The starting design is a nanobody modelled against formamidopyrimidine-DNA glycosylase, a DNA repair enzyme, from Verrucomicrobiota. Every structure and binding outcome here comes from computational prediction rather than measurement. Residues are numbered sequentially along each chain, not by an antibody scheme.

Target sequence: MPELAEVEYFRKRWNPGLGRVVRAVRLNPQARVGRGGDVPAMTKALVGAKLLESFAAAKQMAFRFSGKVWIGVHLGMTGRLEAGDADREPTPYDHFKLMMTGGKELAFVDPRQFGRILFWQGEGVPPWWEKIPPAILSPEFTVGVVEVFLRRRARTAIKAVLLMQERFPGIGNWMADEVLWRAGFHPMAKAGSFGPKSVRKLHTTLREVCAEAMEVIGKDWSDPPDSWLFNHRWKDGGRCPRSKRPLVREDVGGRTTCWSPVRQVLGAERR

Starting design: DVQLQASGGGSVQAGGSLRLSCVASQNLSDFNSYGWYRQVPGSQRERVALIREDNVIYAGSVEGRFTISRDNAKNSIYLQMNNLKPEDSAVYYCRARPDKAYWGQGTQVTVSS

The binder's CDR2 lies against the target's aromatic Tyr9, Phe10, Trp221, Phe230 and Trp234, and CDR1 also reaches Trp234. CDR3 forms salt bridges with target Asp223 and Asp226. From the binder's framework, Arg47 hydrogen-bonds to the target backbone at Asp220 and Trp221, and Gly64 does so at Glu89.

The first variant changes binder asparagine 32 to tryptophan, arginine 52 to tyrosine and arginine 97 to tyrosine. Asn32 rests on target Trp234, Arg52 lies against target Trp221 and Phe230, and Arg97 pairs with target Asp226. Predicted binding is greatly reduced, and the start remains the working design. The variant cannot be placed reliably, so added bulk and lost positive charge are both possible causes.

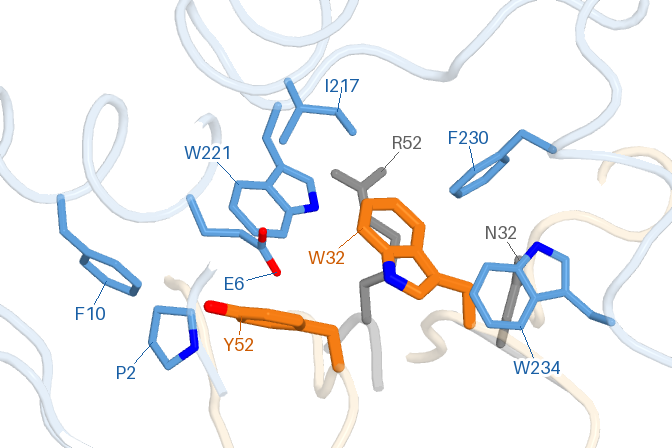
Arginine 52 to tyrosine and asparagine 32 to tryptophan near target Trp221, Phe230 and Trp234, with old side chains gray, new ones orange and target residues blue. Dashes in these pictures mark polar contacts in a single prediction; only those that persist from model to model count as bonds in the text.

Aspartate 30 to asparagine alters a CDR1 residue that only grazes target Lys235. Predicted binding is essentially unchanged, and the change is not kept. The amide grazes the same lysine, suggesting that the charge contributes little in this pose.

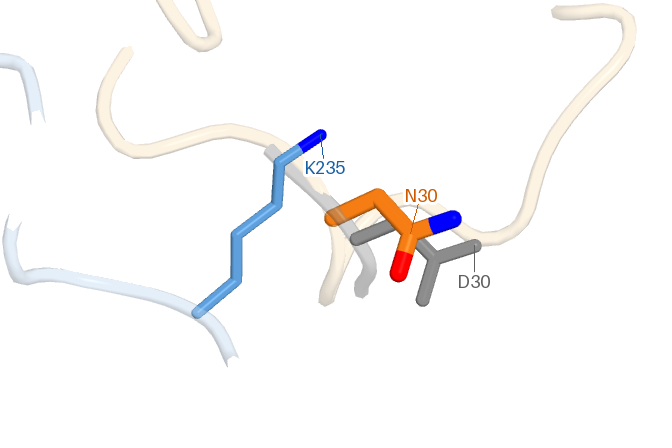
Aspartate 30 to asparagine beside target Lys235.

In CDR2, isoleucine 57 to valine comes with tyrosine 58 to arginine. Ile57 sits against target Tyr9, Phe10 and Trp221, while Tyr58 brushes target Tyr9, Arg80 and Glu82. Predicted affinity falls. The valine no longer reaches Phe10, and the arginine pairs with Glu82 but approaches the positive Arg80. Either looser packing or repulsion could outweigh the new salt bridge.

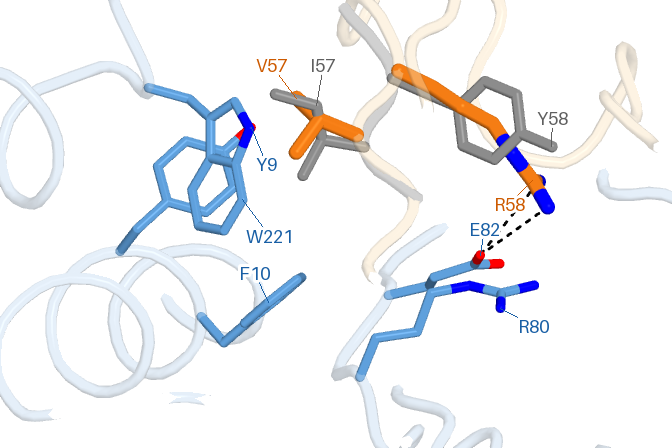
Isoleucine 57 to valine and tyrosine 58 to arginine, with target Tyr9, Phe10, Arg80 and Glu82.

Another variant combines arginine 52 to serine, glutamate 53 to isoleucine and asparagine 55 to valine. Between them, the original residues cover target Trp221, Phe230 and Trp234. The combination is computed to be highly unfavorable. No dependable pose emerges; losing the arginine's long reach may matter, but its effect is not isolated.

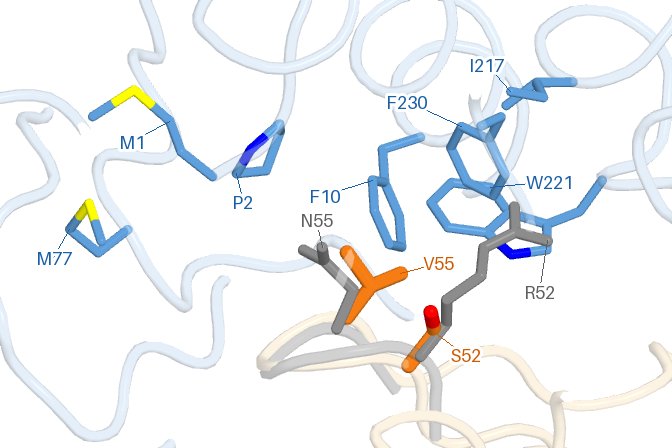
Asparagine 55 to valine and arginine 52 to serine, laid onto the working design's pose near target Pro2, Trp221 and Phe230.

Leucine 50 to valine, glutamate 53 to phenylalanine and isoleucine 57 to phenylalanine are tried together. Leu50 skims target Trp221, Glu53 leans on target Trp234, and Ile57 meets target Tyr9, Phe10 and Trp221. This variant is predicted to bind far more weakly. Its placement is uncertain, though the new rings may be too large for a surface already lined with aromatics.

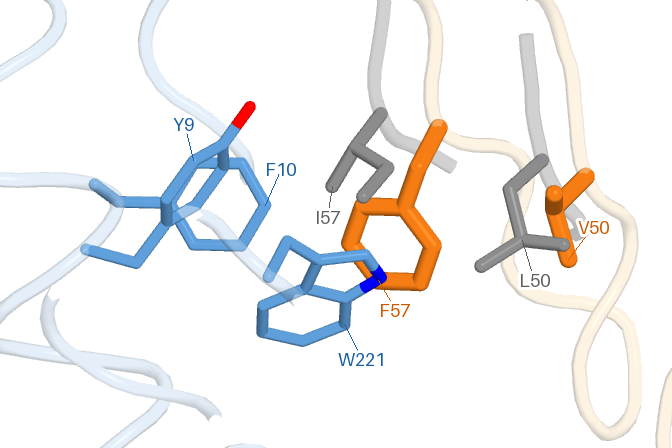
Isoleucine 57 to phenylalanine and leucine 50 to valine, with target Tyr9, Phe10 and Trp221.

Glutamate 53 to tryptophan, on its own, replaces a side chain lying against target Trp234. The change is predicted to be severely damaging. There is no trustworthy pose to inspect, but a bulky, rigid indole plausibly fails to fit where the flexible glutamate does.

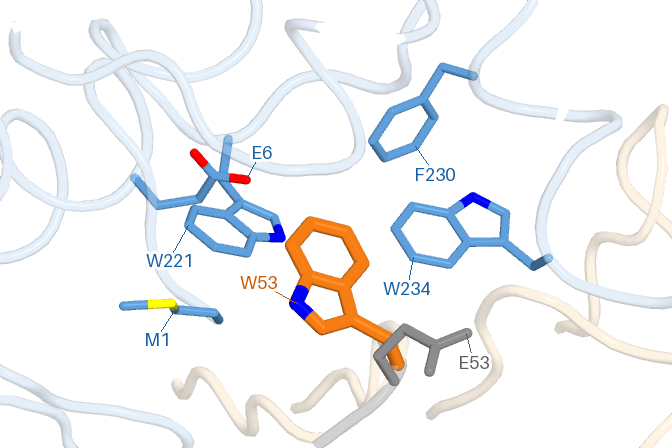
Glutamate 53 to tryptophan near target Trp221, Phe230 and Trp234.

Isoleucine 57 to valine returns, now with proline 98 to glycine and aspartate 99 to serine. Ile57 contacts target Tyr9, Phe10 and Trp221; in CDR3, Pro98 lightly touches target Asn231 and Lys235, and Asp99 skirts target Asp226, Asn231 and His232. Predicted affinity rises sharply, and this becomes the working design. The valine keeps the isoleucine's partners, while the glycine and serine make only light contact. Binder Asp30 gains a salt bridge to target Lys235 and binder Arg52 a hydrogen bond to the backbone of target Ser222, although binder Glu53 loses its packing against target Trp234. Since Val57 also appears in a variant predicted to be weaker, a freer CDR3 or less negative charge near target Asp226 may be responsible, but no single change can be credited.

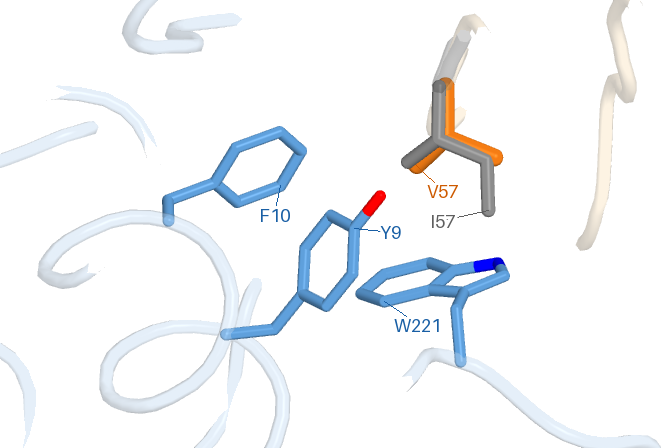
Isoleucine 57 to valine among target Tyr9, Phe10 and Trp221.

Asparagine 55 to leucine swaps out a polar residue resting on target Trp221. Predicted binding is improved, and the leucine is carried forward. It touches target Pro2 as well as Trp221, and probably suits these nonpolar rings better than an amide does. Binder Arg52 also shifts, giving up target Ser222 and Asp223 to pack and form a salt bridge with target Glu6.

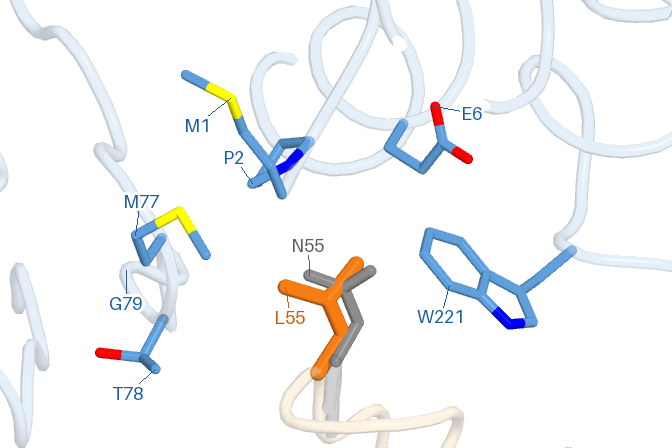
Asparagine 55 to leucine near target Pro2, Glu6 and Trp221.

The next variant changes aspartate 30 to serine, phenylalanine 31 to tryptophan and leucine 55 to phenylalanine. Asp30 pairs with target Lys235, Phe31 grazes target Trp234, and Leu55 spans target Pro2 and Trp221. Predicted affinity falls steeply. The new phenylalanine additionally reaches target Glu6 and Phe10, but the Lys235 salt bridge disappears, binder Arg52 stops packing against target Glu6 and Trp221, and binder Val57 leaves Phe10. The ring may be gaining contacts at its neighbors' expense, though the CDR1 changes could share the blame.

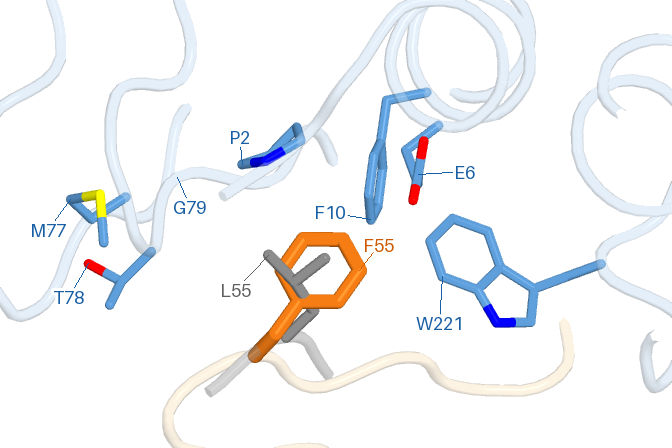
Leucine 55 to phenylalanine with target Pro2, Glu6, Phe10 and Trp221.

Arginine 52 to tyrosine is now tried alone. The arginine lies along target Trp221 and Phe230 and pairs with target Glu6. Predicted binding is drastically reduced, with no reliable placement. Arginine likely serves both the aromatic rings and the acid, a double role that a neutral tyrosine cannot fill.

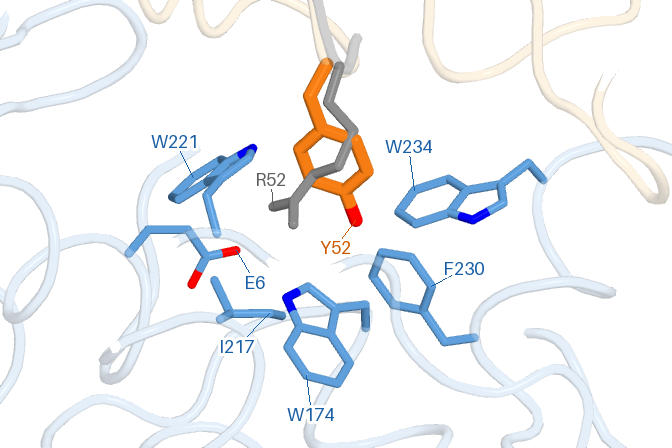
Arginine 52 to tyrosine near target Glu6, Trp221 and Phe230.

Arginine 52 to lysine alters the same site, accompanied by valine 56 to isoleucine, where the valine touches target Arg80. The pair is computed to be strongly unfavorable, and its pose is unresolved. Positive charge alone may not replace arginine's flat guanidinium group, although the larger isoleucine could also be at fault.

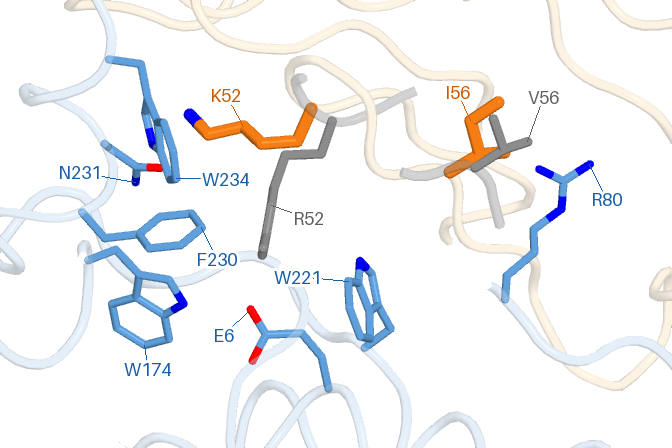
Arginine 52 to lysine and valine 56 to isoleucine, with target Glu6, Arg80, Trp221 and Phe230.

Phenylalanine 31 to methionine, asparagine 32 to aspartate and serine 99 to valine come together. Phe31 brushes target Trp234, Asn32 rests on it, and Ser99 skims target Asp226, Asn231 and His232. The variant is predicted to bind much more weakly. Local contacts change little and do not explain so large a drop. Farther away, packing is lost between binder Arg52 and target Glu6, and between binder Val57 and target Phe10, hinting at a shifted pose.

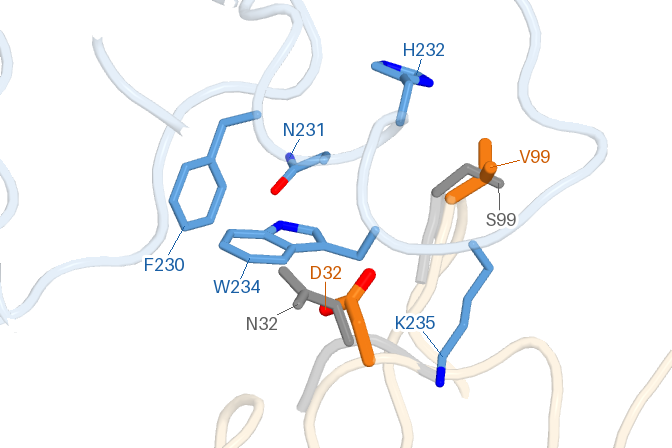
Asparagine 32 to aspartate and serine 99 to valine near target Asn231, His232 and Trp234.

Asparagine 32 to alanine shortens a side chain lying on target Trp234. It is predicted to be tolerated, with no clear gain, and is not adopted. The alanine still meets Trp234, so the amide seems dispensable. Elsewhere, binder Asp30 settles against target Lys235 while binder Val57 slips off target Phe10.

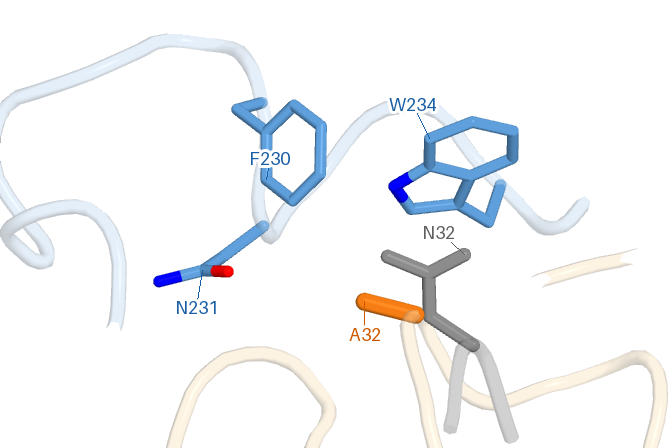
Asparagine 32 to alanine beside target Phe230, Asn231 and Trp234.

Asparagine 32 to alanine is then paired with arginine 97 to lysine; the old residues contact target Trp234 and Asp226, respectively. This variant is predicted to bind more tightly, and both changes enter the working design. The alanine touches target Phe230 as well as Trp234, the lysine keeps the salt bridge to Asp226, and binder Ser99 gains a hydrogen bond to target His232. Because alanine alone makes little difference, the lysine appears decisive, by itself or with the alanine, perhaps because its smaller tip lets CDR3 sit closer.

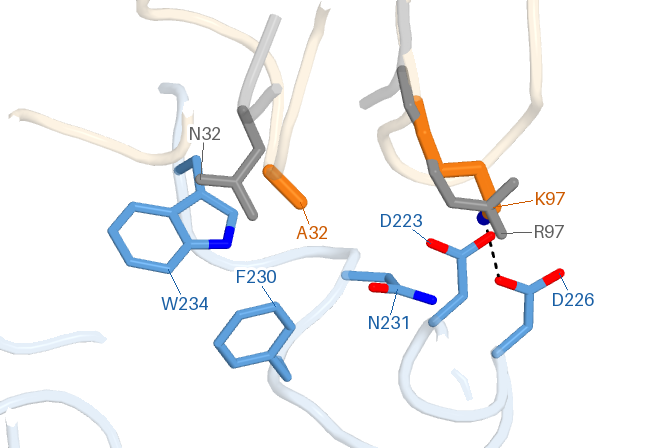
Asparagine 32 to alanine and arginine 97 to lysine, with target Asp226, Phe230 and Trp234.

Tyrosine 58 to threonine removes a ring in glancing contact with target Tyr9, Arg13, Arg80 and Glu82. Predicted binding is about the same, and the working design keeps its tyrosine. The threonine hydrogen-bonds to Arg13 through its backbone, and the ring appears to be inessential.

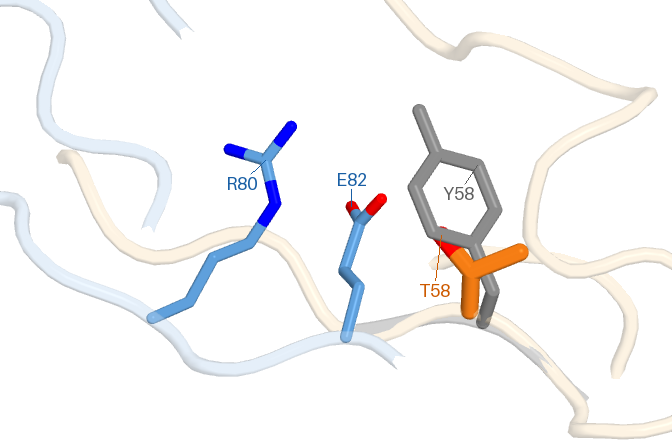
Tyrosine 58 to threonine near target Arg80 and Glu82.

Alanine 59 to valine is combined with arginine 95 to threonine. Ala59 just reaches target Arg13, and Arg95 forms a salt bridge with target Asp223. Predicted binding is reduced. Neither new residue holds a lasting contact, and binder Lys97 abandons target Asp226 for Asp223. Binder Ser99 loses its bond to target His232, and binder Arg47 its packing against target Trp221. A lone lysine apparently cannot serve both aspartates, though the valine may also contribute.

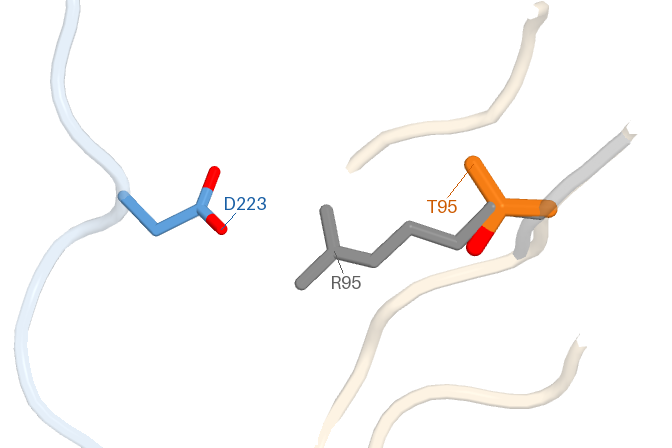
Arginine 95 to threonine beside target Asp223.

Another variant changes serine 29 to asparagine, glutamate 53 to methionine and leucine 55 to methionine. In the working design, Ser29 grazes target Trp234, Glu53 again lies against it, and Leu55 touches target Pro2 and Trp221. Predicted affinity holds roughly level, and the changes are not kept. Binder Met53 adds target Trp174 and Phe230, binder Met55 adds target Glu6 and Phe10, and binder Arg52 gains polar bonds to target Trp221, Ser222 and Asp223. Flexible chains evidently fit, but the cost of ordering them may cancel the extra contact.

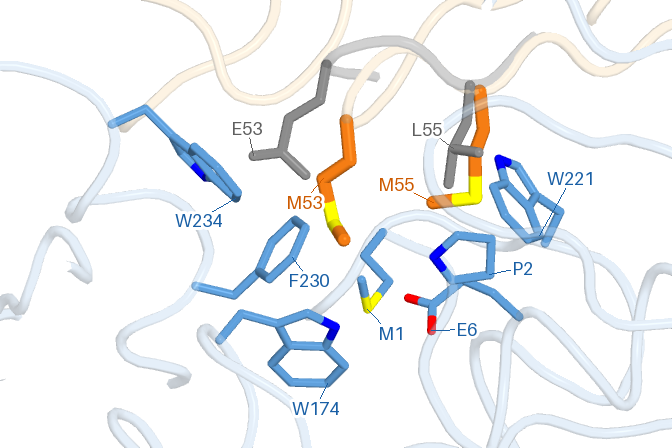
Leucine 55 to methionine and glutamate 53 to methionine, with target Pro2, Trp174, Trp221 and Trp234.

The best design overall carries asparagine 32 to alanine, asparagine 55 to leucine, isoleucine 57 to valine, arginine 97 to lysine, proline 98 to glycine and aspartate 99 to serine. Its predicted binding is greatly improved over the start, and its interface is modelled with confidence.

Final design: DVQLQASGGGSVQAGGSLRLSCVASQNLSDFASYGWYRQVPGSQRERVALIREDLVVYAGSVEGRFTISRDNAKNSIYLQMNNLKPEDSAVYYCRAKGSKAYWGQGTQVTVSS

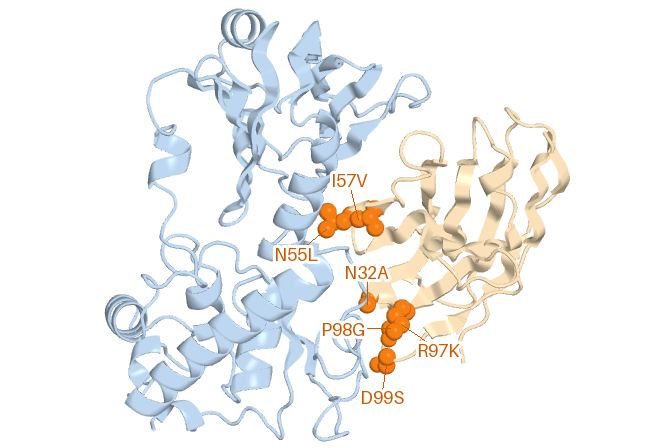
The whole final complex, with the target pale blue, the binder pale orange and side chains that differ from the start as orange spheres.

The predictions favor a binder whose CDR2 fits closely around target Trp221. They prefer arginine at binder position 52, lying on target Trp221 and Phe230 while pairing with Glu6; every variant that replaces it has far lower predicted affinity. Aliphatic side chains suit its neighbors, with leucine at 55 and valine or isoleucine at 57, while position 53 accepts flexible glutamate or methionine. A small residue at binder position 32 is enough to meet target Trp234.

In CDR3, the predictions favor positive charges at both 95 and 97, arginine and lysine facing target Asp223 and Asp226, followed by small, uncharged residues at 98 and 99. The binder's Arg47 and Gly64 hold the target backbone, and its Asp54 and Lys85 pair with target Arg112 and Asp87, though none of these is tested by a change. The models argue against tryptophan at binder position 53 and, less certainly because the changes come in groups, against phenylalanine at 53, 55 or 57 and a positive charge beside target Arg80. Extra contacts alone do not ensure higher predicted affinity, particularly when they come with poorer packing of the binder's Arg52.